Mutating a minibinder against a cupin type-2 domain-containing protein

The target was a cupin type-2 domain-containing protein.

Target sequence: MPFHSQQESMMIRFTSVAASLLVFAGMSAHSETTPSAQMTVSETGSRATIAEPADHFTGRAYIDPLFSPVAPQRTGAAYVTFVPGARSDWHTHPLGQTLVVTSGTGWVQEWGQERKTVHAGDVIQCPPGVKHWHGATDKTTMVHMAIQESNEQGQNVNWLEKVSDAQYLQAGGH

Starting binder sequence: SFFDFVFPPKFKSPEEAAEYFKKAYKEAYGAETLLSSEQIGEEYKKYKGDPDKFRKALILLMVT

Backbone model:
């Protein structure tokens, strides 16, 4: 059974390989076409640091993104490192902001209130619409996680004026 | 990670940049971004000609 039988045997094997490919394609298609929300791990070091952003900060600050809003959730978060003397501008958050101090010592202040010193482990709750700033002390580095939520219009922050050196150091009683 | 997404070097308009970002975001997350076309367009205008700064500005808008 010369060449003809050999050809049919190879076609049968090729058909079996094709069936295996269809099984893989089917499994792949089911995996891709029926995606489900799954737990993910975003590894340390996989999210590039944003060094010394041009707007919204005084002094040297470094932003390490953690996560952005992904519907239906609206929270975004980052670590912010402030070197001594660095701080945010005055600002508000339409849905508030939570800060968790992860290292060092810093300052926070609500407009019209005394500046407060905060330490690693402290949690600061900034209510919606409350004007505030946060940063390092003039002598120490501070790192905090910042967590805020976007409203239905996609807004999570309202940046205001710079915190002057006088305000920052509380010269003149503010 | 979307945070490492590389934009094209140039867009022809703020509207094109906003459409590109929205499409890329939806492809990455399977969901619409909460950033408006106006927010994205304003950041584009500020940093046009510097796609790395534009990308970073959008990230900051979402996480700070």
């Amino acid at each position: 059974m010369p060449f003809h039988s050999q050809q049919e045997s190879m076609m049968i094997r090729f058909t079996s390989v094709a069936a295996s490919l269809l099984v893989f394609a089917g499994m792949s298609a089911h995996s891709e076409t029926t995606p489900s929300a799954q737990m993910t791990v975003s590894e340390t070091g996989s999210r590039a640091t944003i060094a010394e952003p041009a707007d919204h900060f005084t002094g040297r600050a470094y932003i390490d993104p953690l996560f952005s809003p992904v519907a239906p959730q609206r929270t975004g978060a980052a670590y912010v490192t402030f070197v001594p003397g660095a701080r945010s501008d005055w600002h508000t958050h339409p849905l508030g902001q939570t800060l968790v101090v992860t290292s060092g010592t810093g300052w926070v202040q609500e407009w019209g209130q005394e500046r407060k010193t905060v330490h690693a482990g402290d949690v600061i709750q900034c209510p919606p619409g409350v004007k505030h700033w946060h940063g390092a002390t003039d002598k120490t580095t501070m790192v905090h996680m910042a967590i805020q939520e976007s409203n239905e219009q996609g807004q999570n922050v309202n940046w205001l004026e710079k915190v002057s050196d006088a305000q920052y150091l509380q010269a003149g009683g503010h | 990670s979307f945070f490492d997404f590389v934009f094209p070097p140039k867009f022809k308009s703020p509207e094109e940049a906003a459409e590109y970002f929205k499409k890329a975001y939806k492809e990455a997350y399977g969901a619409e971004t909460l950033l408006s076309s106006e927010q994205i367009g304003e950041e584009y205008k500020k940093y046009k000609g510097d796609p790395d700064k534009f990308r970073k500005a959008l990230i900051l808008l979402m996480v700070t």

All structures and outcomes here were predicted by a model, and none was tested in the laboratory.

1. The starting binder, the first template, received Asp4His and Val63Met. Asp4, in the N-terminal loop, grazed target Ser46 and Ala48, while Val63, in helix 3, packed against target Pro65, Ser68 and Ala78 and made a backbone hydrogen bond to target Gln148. Scoring the pair suggested much poorer binding. The model could not place the variant reliably; the longer methionine may have crowded its site, but neither mutation was tested alone.

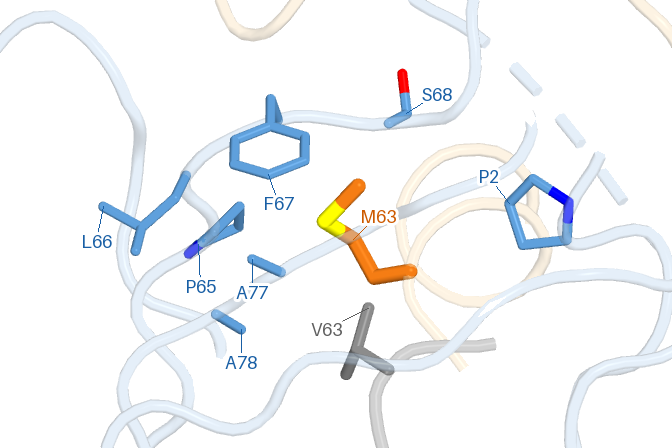
Val63Met near target Pro65, Ser68 and Ala78, with the old side chain gray, the new one orange and target residues blue. Throughout, dashed lines are the polar contacts of just the one model drawn; the discussion ignores those that don't recur across predictions.

2. Phe3Gly, Leu35Val and Thr64Asn all fell in loops. Phe3 lay against target Arg47, Pro65, Leu66 and Phe67, whereas Leu35 and Thr64 only brushed the target. Per the model, the mutations probably impaired recognition severely. No dependable complex emerged. Loss of the aromatic ring was the likeliest cause, since glycine has no side chain to cover that patch.

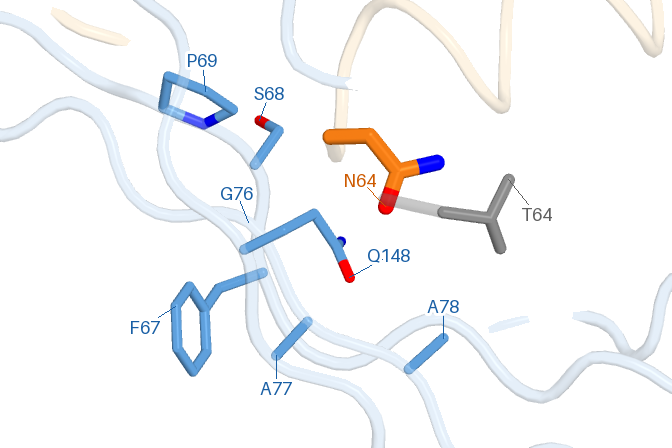
Thr64Asn, overlaid on the template's pose, near target Ala78 and Gln148.

3. Tyr47Asp replaced a helix 2 residue that hydrogen-bonded to target Asp55, and Ile59Glu a helix 3 residue resting on target Ile50 and Pro65. When introduced into the template, they were predicted to impair binding. The variant's placement was uncertain, but either new carboxylate could have been costly, one facing another acid and the other a nonpolar surface.

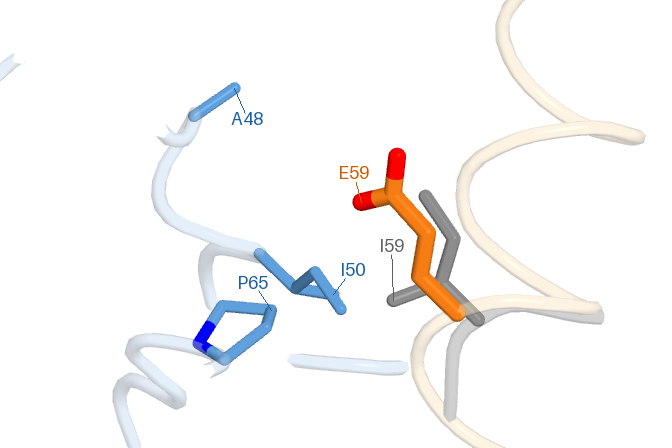
Ile59Glu beside target Ala48, Ile50 and Pro65.

4. This trial combined Tyr25Trp, Leu35Tyr and Ile59Met. Tyr25, in helix 1, hydrogen-bonded to the backbone of target Pro69, Leu35 skimmed target Gly154, and Ile59 touched target Ile50 and Pro65. The variant was predicted to be neither stronger nor weaker as a binder, so the template stayed. In a shifted pose, Trp25 lay on target Pro69 and Val70, Tyr35 remained marginal, and Met59 kept only target Ile50. New packing may have offset the lost contacts.

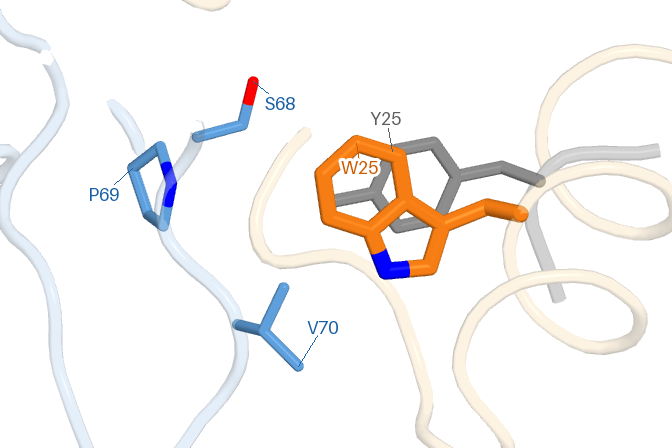
Tyr25Trp beside target Ser68, Pro69 and Val70.

5. Asp4Asn was made alone, at the loop position that lightly touched target Ser46 and Ala48. Scoring it suggested better binding, and the variant became the template. Asn4 hydrogen-bonded to the backbone of both target residues. Asparagine is about the size of aspartate, but its neutral amide can donate hydrogen bonds, which probably suited this stretch of exposed backbone.

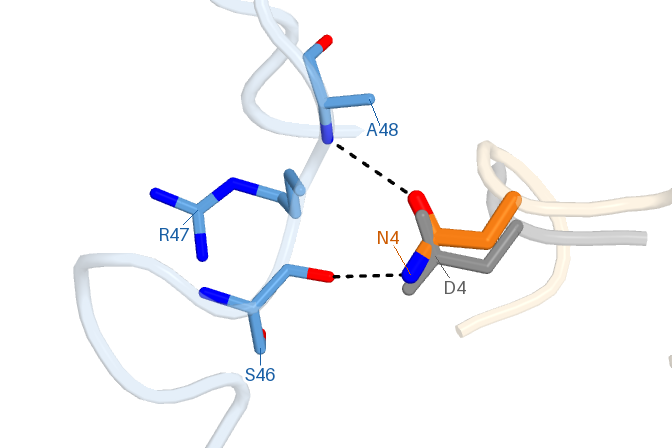
Asp4Asn beside target Ser46, Arg47 and Ala48.

6. Tyr25Glu, Tyr29Gln and Leu34His altered helix 1 and the following loop. Tyr25 bonded to the backbone of target Pro69, Tyr29 leaned on target Val70, and Leu34 on target Pro69 and Arg74. Per the model, recognition probably suffered greatly. No binding arrangement could be trusted. Making all three residues more polar may have removed too much cover from this target loop.

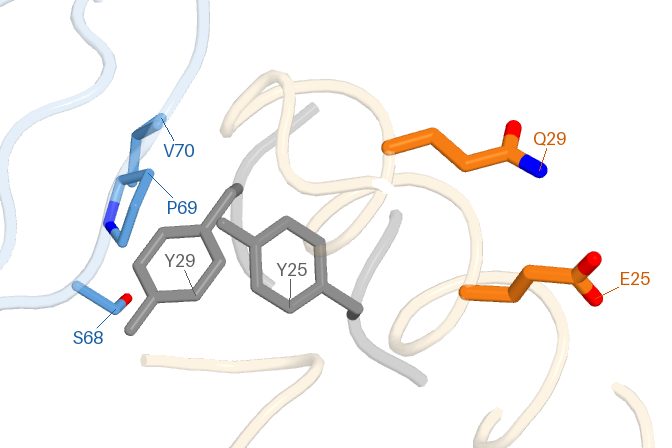
Tyr25Glu and Tyr29Gln, overlaid on the template's pose, near target Ser68, Pro69 and Val70.

7. Leu34Thr shortened the loop residue on target Pro69 and Arg74, and Met62Val the helix 3 residue on target Ser68. Introduced together, they had little effect on predicted binding and were not kept. Thr34 touched target Pro69 and Ser150, Val62 still reached target Ser68, and binder Tyr25 and Tyr29 gained hydrogen bonds to that serine. Both positions seemed to tolerate smaller side chains, perhaps because their neighbours adjusted.

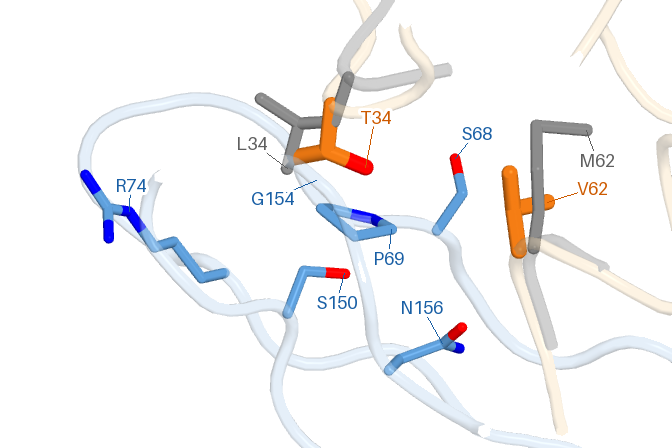
Leu34Thr and Met62Val among target Ser68, Pro69, Arg74 and Ser150.

8. Tyr47Ala removed the group bonded to target Asp55, and Val63Ala trimmed the side chain seated on target Pro65, Ser68 and Ala78. Built from the template, this variant was by far the weaker binder in the prediction. It had no reliable placement. Alanine may have underfilled the valine's site, although the lost tyrosine could also have mattered.

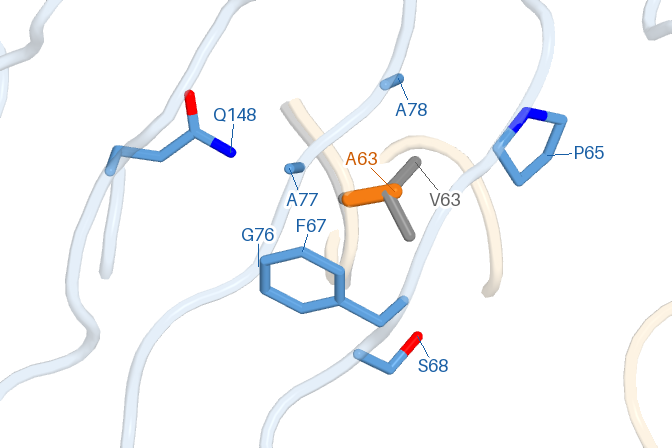
Val63Ala near target Pro65, Ser68, Ala78 and Gln148.

9. Gln39Met changed a helix 2 residue that now only grazed target Gln153, Gly154 and Gln155. Thr64Leu changed the C-terminal residue, which sat loosely near target Ile63, Ala78, Trp159 and others. Scoring the pair suggested better binding, and both were carried forward. Met39 packed against target Gly154, and Leu64 against target Phe57 and Ile63. The added nonpolar contact apparently outweighed the loss of hydrogen bonds from binder Asn4 to target Ala48 and from binder Tyr47 to target Asp55.

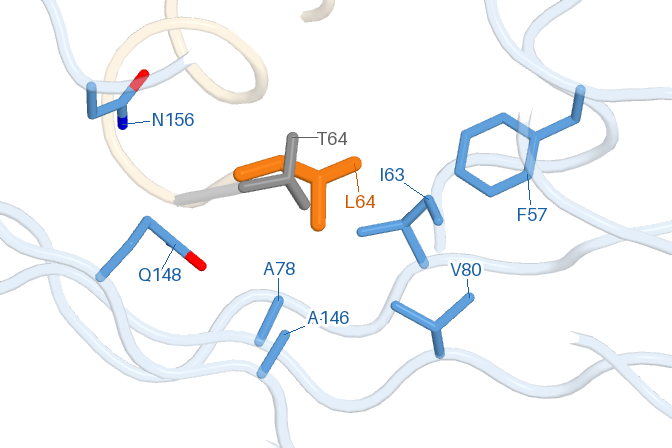
Thr64Leu among target Phe57, Ile63, Ala78 and Val80.

10. Lys46Arg altered the helix 2 residue in a salt bridge with target Asp55, and Met62Trp enlarged the residue against target Ser68. Per the model, they probably impaired recognition sharply. The binder shifted: Trp62 hydrogen-bonded to target Ser68, but Arg46 lost the salt bridge, binder Val63 left target Pro65, and binder Leu64 left target Phe57. The bulky indole may have displaced helix 3, or the missing ion pair may have been responsible.

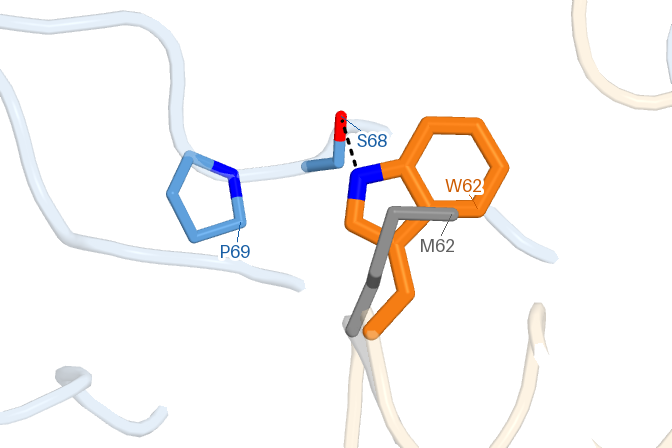
Met62Trp near target Ser68 and Pro69, with the template overlaid on the variant's pose.

11. Tyr29Gln, now alone, removed the helix 1 ring that rested on target Val70. When introduced into the template, it left predicted binding about the same and was not retained. Gln29 made only glancing contact, while the pose shifted and binder Tyr25 gained a hydrogen bond to target Ser68. The ring thus appeared dispensable, and this mutation by itself was unlikely to explain trial 6.

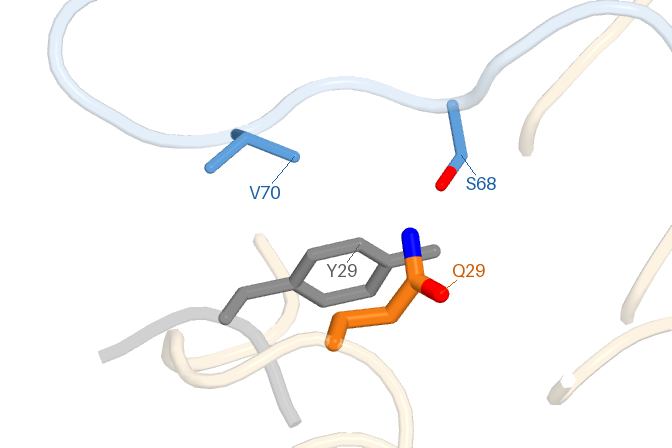
Tyr29Gln beside target Ser68 and Val70.

12. Met39Gln reverted the residue on target Gly154, Leu60Phe enlarged a helix 3 residue on target Ile50 and Ile63, and Val63Lys replaced the valine against target Pro65, Ser68 and Ala78. The resulting variant was computed to be a much weaker binder. The model found no convincing complex. A long, charged lysine in a small, largely nonpolar site was a plausible cause, though not an isolated one.

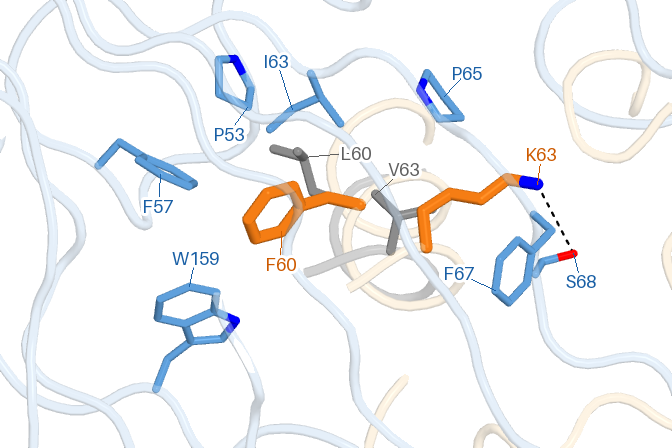
Val63Lys and Leu60Phe near target Pro53, Phe57, Ile63 and Pro65.

13. Met62Gln put a polar side chain of similar length where methionine touched target Ser68. Scoring it suggested unchanged binding, and the template stood. Gln62 kept the packing and added a hydrogen bond to that serine, but binder Phe3 and Val63 lost contact with it, so the gain may have been cancelled.

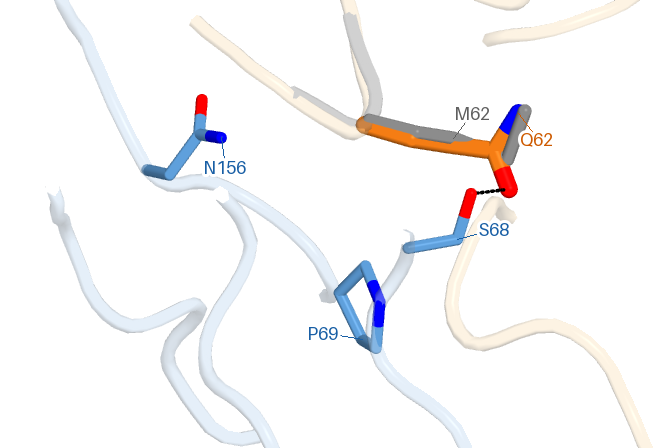
Met62Gln near target Ser68, Pro69 and Asn156, with the template overlaid on the variant's pose.

14. Phe3Tyr added a hydroxyl to the ring lying on target Arg47 and Pro65 through Ser68, and Tyr25Leu removed the side chain bonded to the backbone of target Pro69. Per the model, the pair probably damaged recognition badly. Without a trustworthy pose the cause stayed open: the hydroxyl may have fitted poorly, and leucine's side chain cannot hydrogen-bond.

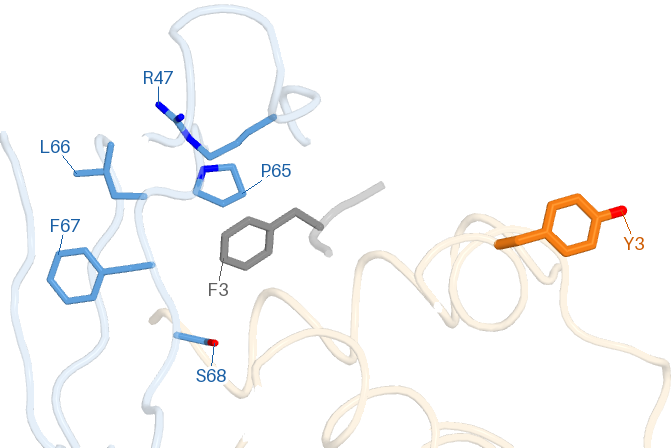
Phe3Tyr, overlaid on the template's pose, near target Arg47, Pro65 and Phe67.

15. Ser36Thr changed a loop residue with no lasting target contact, and Leu60Ile reshaped the residue on target Ile50 and Ile63. Introduced together, they improved predicted binding and gave the next template. Thr36 only brushed target Gln153, whereas Ile60 kept both partners and added target Pro53. Binder Leu64 reached target Val80 and the hydrogen bonds lost in trial 9 returned, although binder Val63 left target Pro65. Isoleucine's branching may have seated helix 3 better, but its share was not isolated.

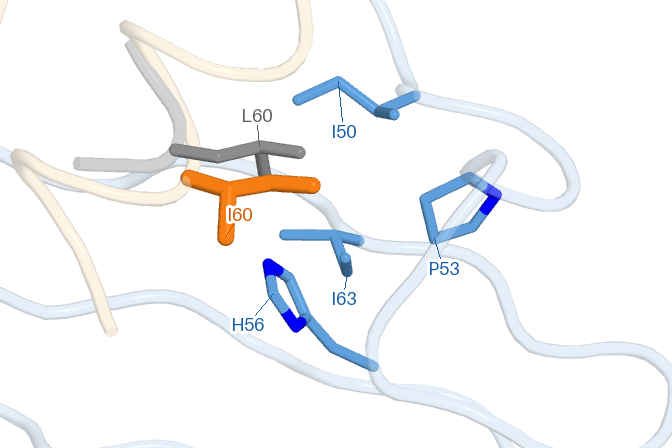
Leu60Ile among target Ile50, Pro53, His56 and Ile63.

16. Phe3Tyr was paired with Tyr29Gln, changing the ring on target Arg47 and Pro65 through Ser68 and the ring on target Val70. Compared with the template, the variant was modelled as the weaker binder. Tyr3 hydrogen-bonded to the backbone of target Ser68 but no longer packed against target Leu66 or Phe67, and Gln29 hardly engaged. Because Tyr29Gln had been neutral in an earlier template, suspicion fell mainly on the added hydroxyl.

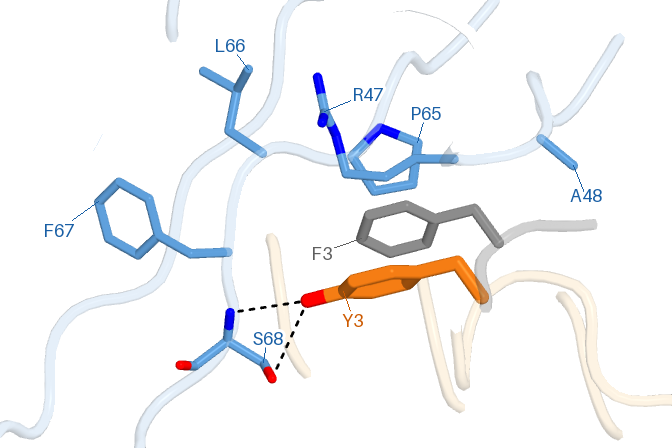
Phe3Tyr beside target Arg47, Pro65, Leu66, Phe67 and Ser68.

17. Phe7Leu, in the N-terminal loop, and Lys45Arg, in helix 2, accompanied Met62Gln. Of the old residues only Met62 steadily touched the target, at Ser68. Scoring the three suggested better binding, and all entered the template. Gln62 again hydrogen-bonded to target Ser68 and binder Lys53 gained contact with target Ala54, while Leu7 and Arg45 stayed off the interface. Since Met62Gln alone had been neutral, the contacts did not fully explain the gain.

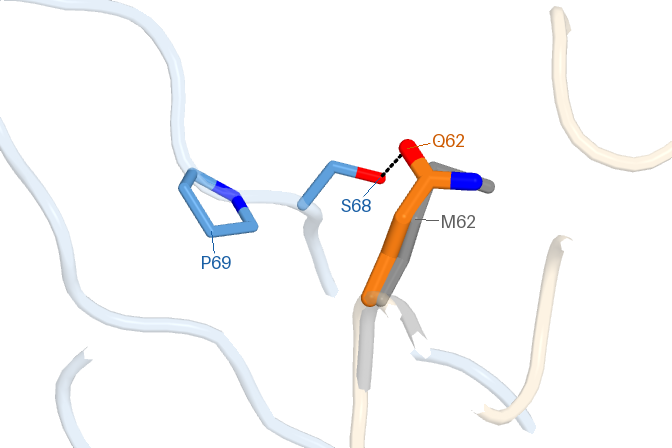
Met62Gln beside target Ser68 and Pro69.

18. Ala28Gly changed a helix 1 residue that skimmed target Pro35, and Met39His the residue lying on target Gly154. Per the model, recognition was probably much impaired. The variant could not be positioned with confidence. Glycine may have loosened the helix, or histidine may have fitted the target backbone less well than flexible methionine.

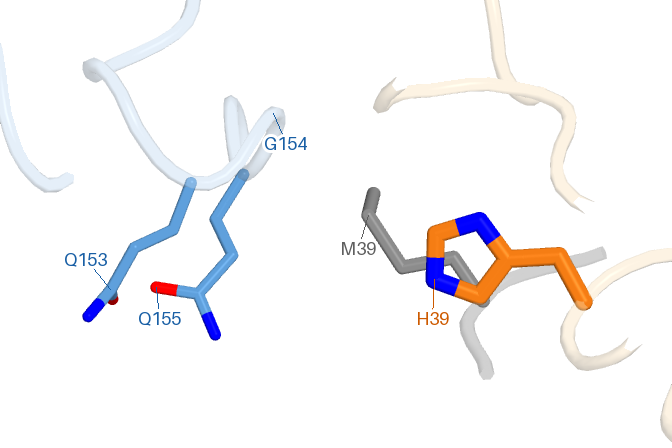
Met39His near target Gln153, Gly154 and Gln155.

19. Phe3Gln removed the ring on target Arg47, Pro65, Leu66 and Phe67, and Asn4Phe the amide bonded to target Ser46 and Ala48. When introduced into the template, they impaired predicted binding. Gln3 only grazed target Ser46, and Phe4 made no stable contact. Binder Phe2 moved onto target Arg47, Pro65 and Phe67, which perhaps softened the loss and suggested that this patch favored an aromatic ring.

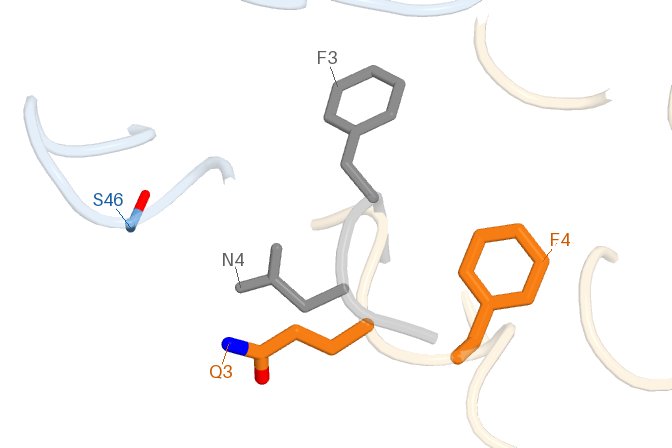
Phe3Gln and Asn4Phe near target Ser46, with the template overlaid on the variant's pose.

The best design came from trial 17 and carried Asp4Asn, Phe7Leu, Ser36Thr, Gln39Met, Lys45Arg, Leu60Ile, Met62Gln and Thr64Leu. It was predicted to bind far better than the starting binder, with a confidently modelled interface.

Final binder sequence: SFFNFVLPPKFKSPEEAAEYFKKAYKEAYGAETLLTSEMIGEEYRKYKGDPDKFRKALIILQVL

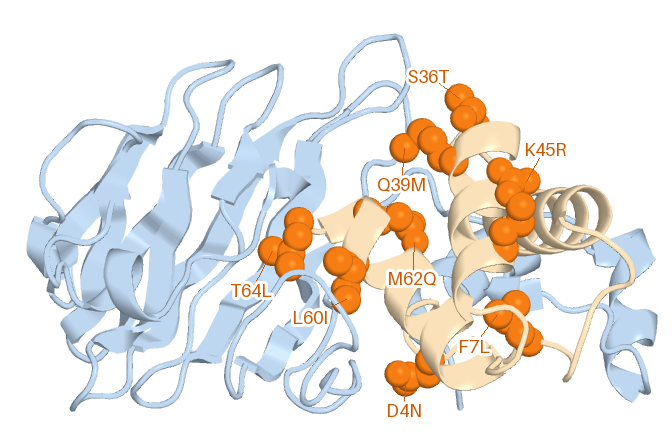
The whole final complex, with the target pale blue, the binder pale orange and side chains that differ from the start as orange spheres.

The predictions favored a nonpolar face at the end of helix 3: binder Ile59 and Ile60 around target Ile50, a compact Val63 on target Ala78, and Leu64 against target Phe57, Ile63 and Val80. In the binder's N-terminal loop they favored phenylalanine at position 3 and, on the evidence of a single mutation, asparagine at 4 to bond with the target backbone. Supporting contacts came from a large aromatic residue at binder position 25, methionine at 39, and lysine at 46 opposite target Asp55. Binder positions 29, 34 and 62 were more permissive.

The predictions disfavored variants that replaced binder Phe3 or Val63, or that put acids at 47 and 59, glutamate or leucine at 25, glycine at 28 with histidine at 39, or arginine at 46 with tryptophan at 62. All of these losses came from combined mutations, so they were cautions about each residue and not proof against any one.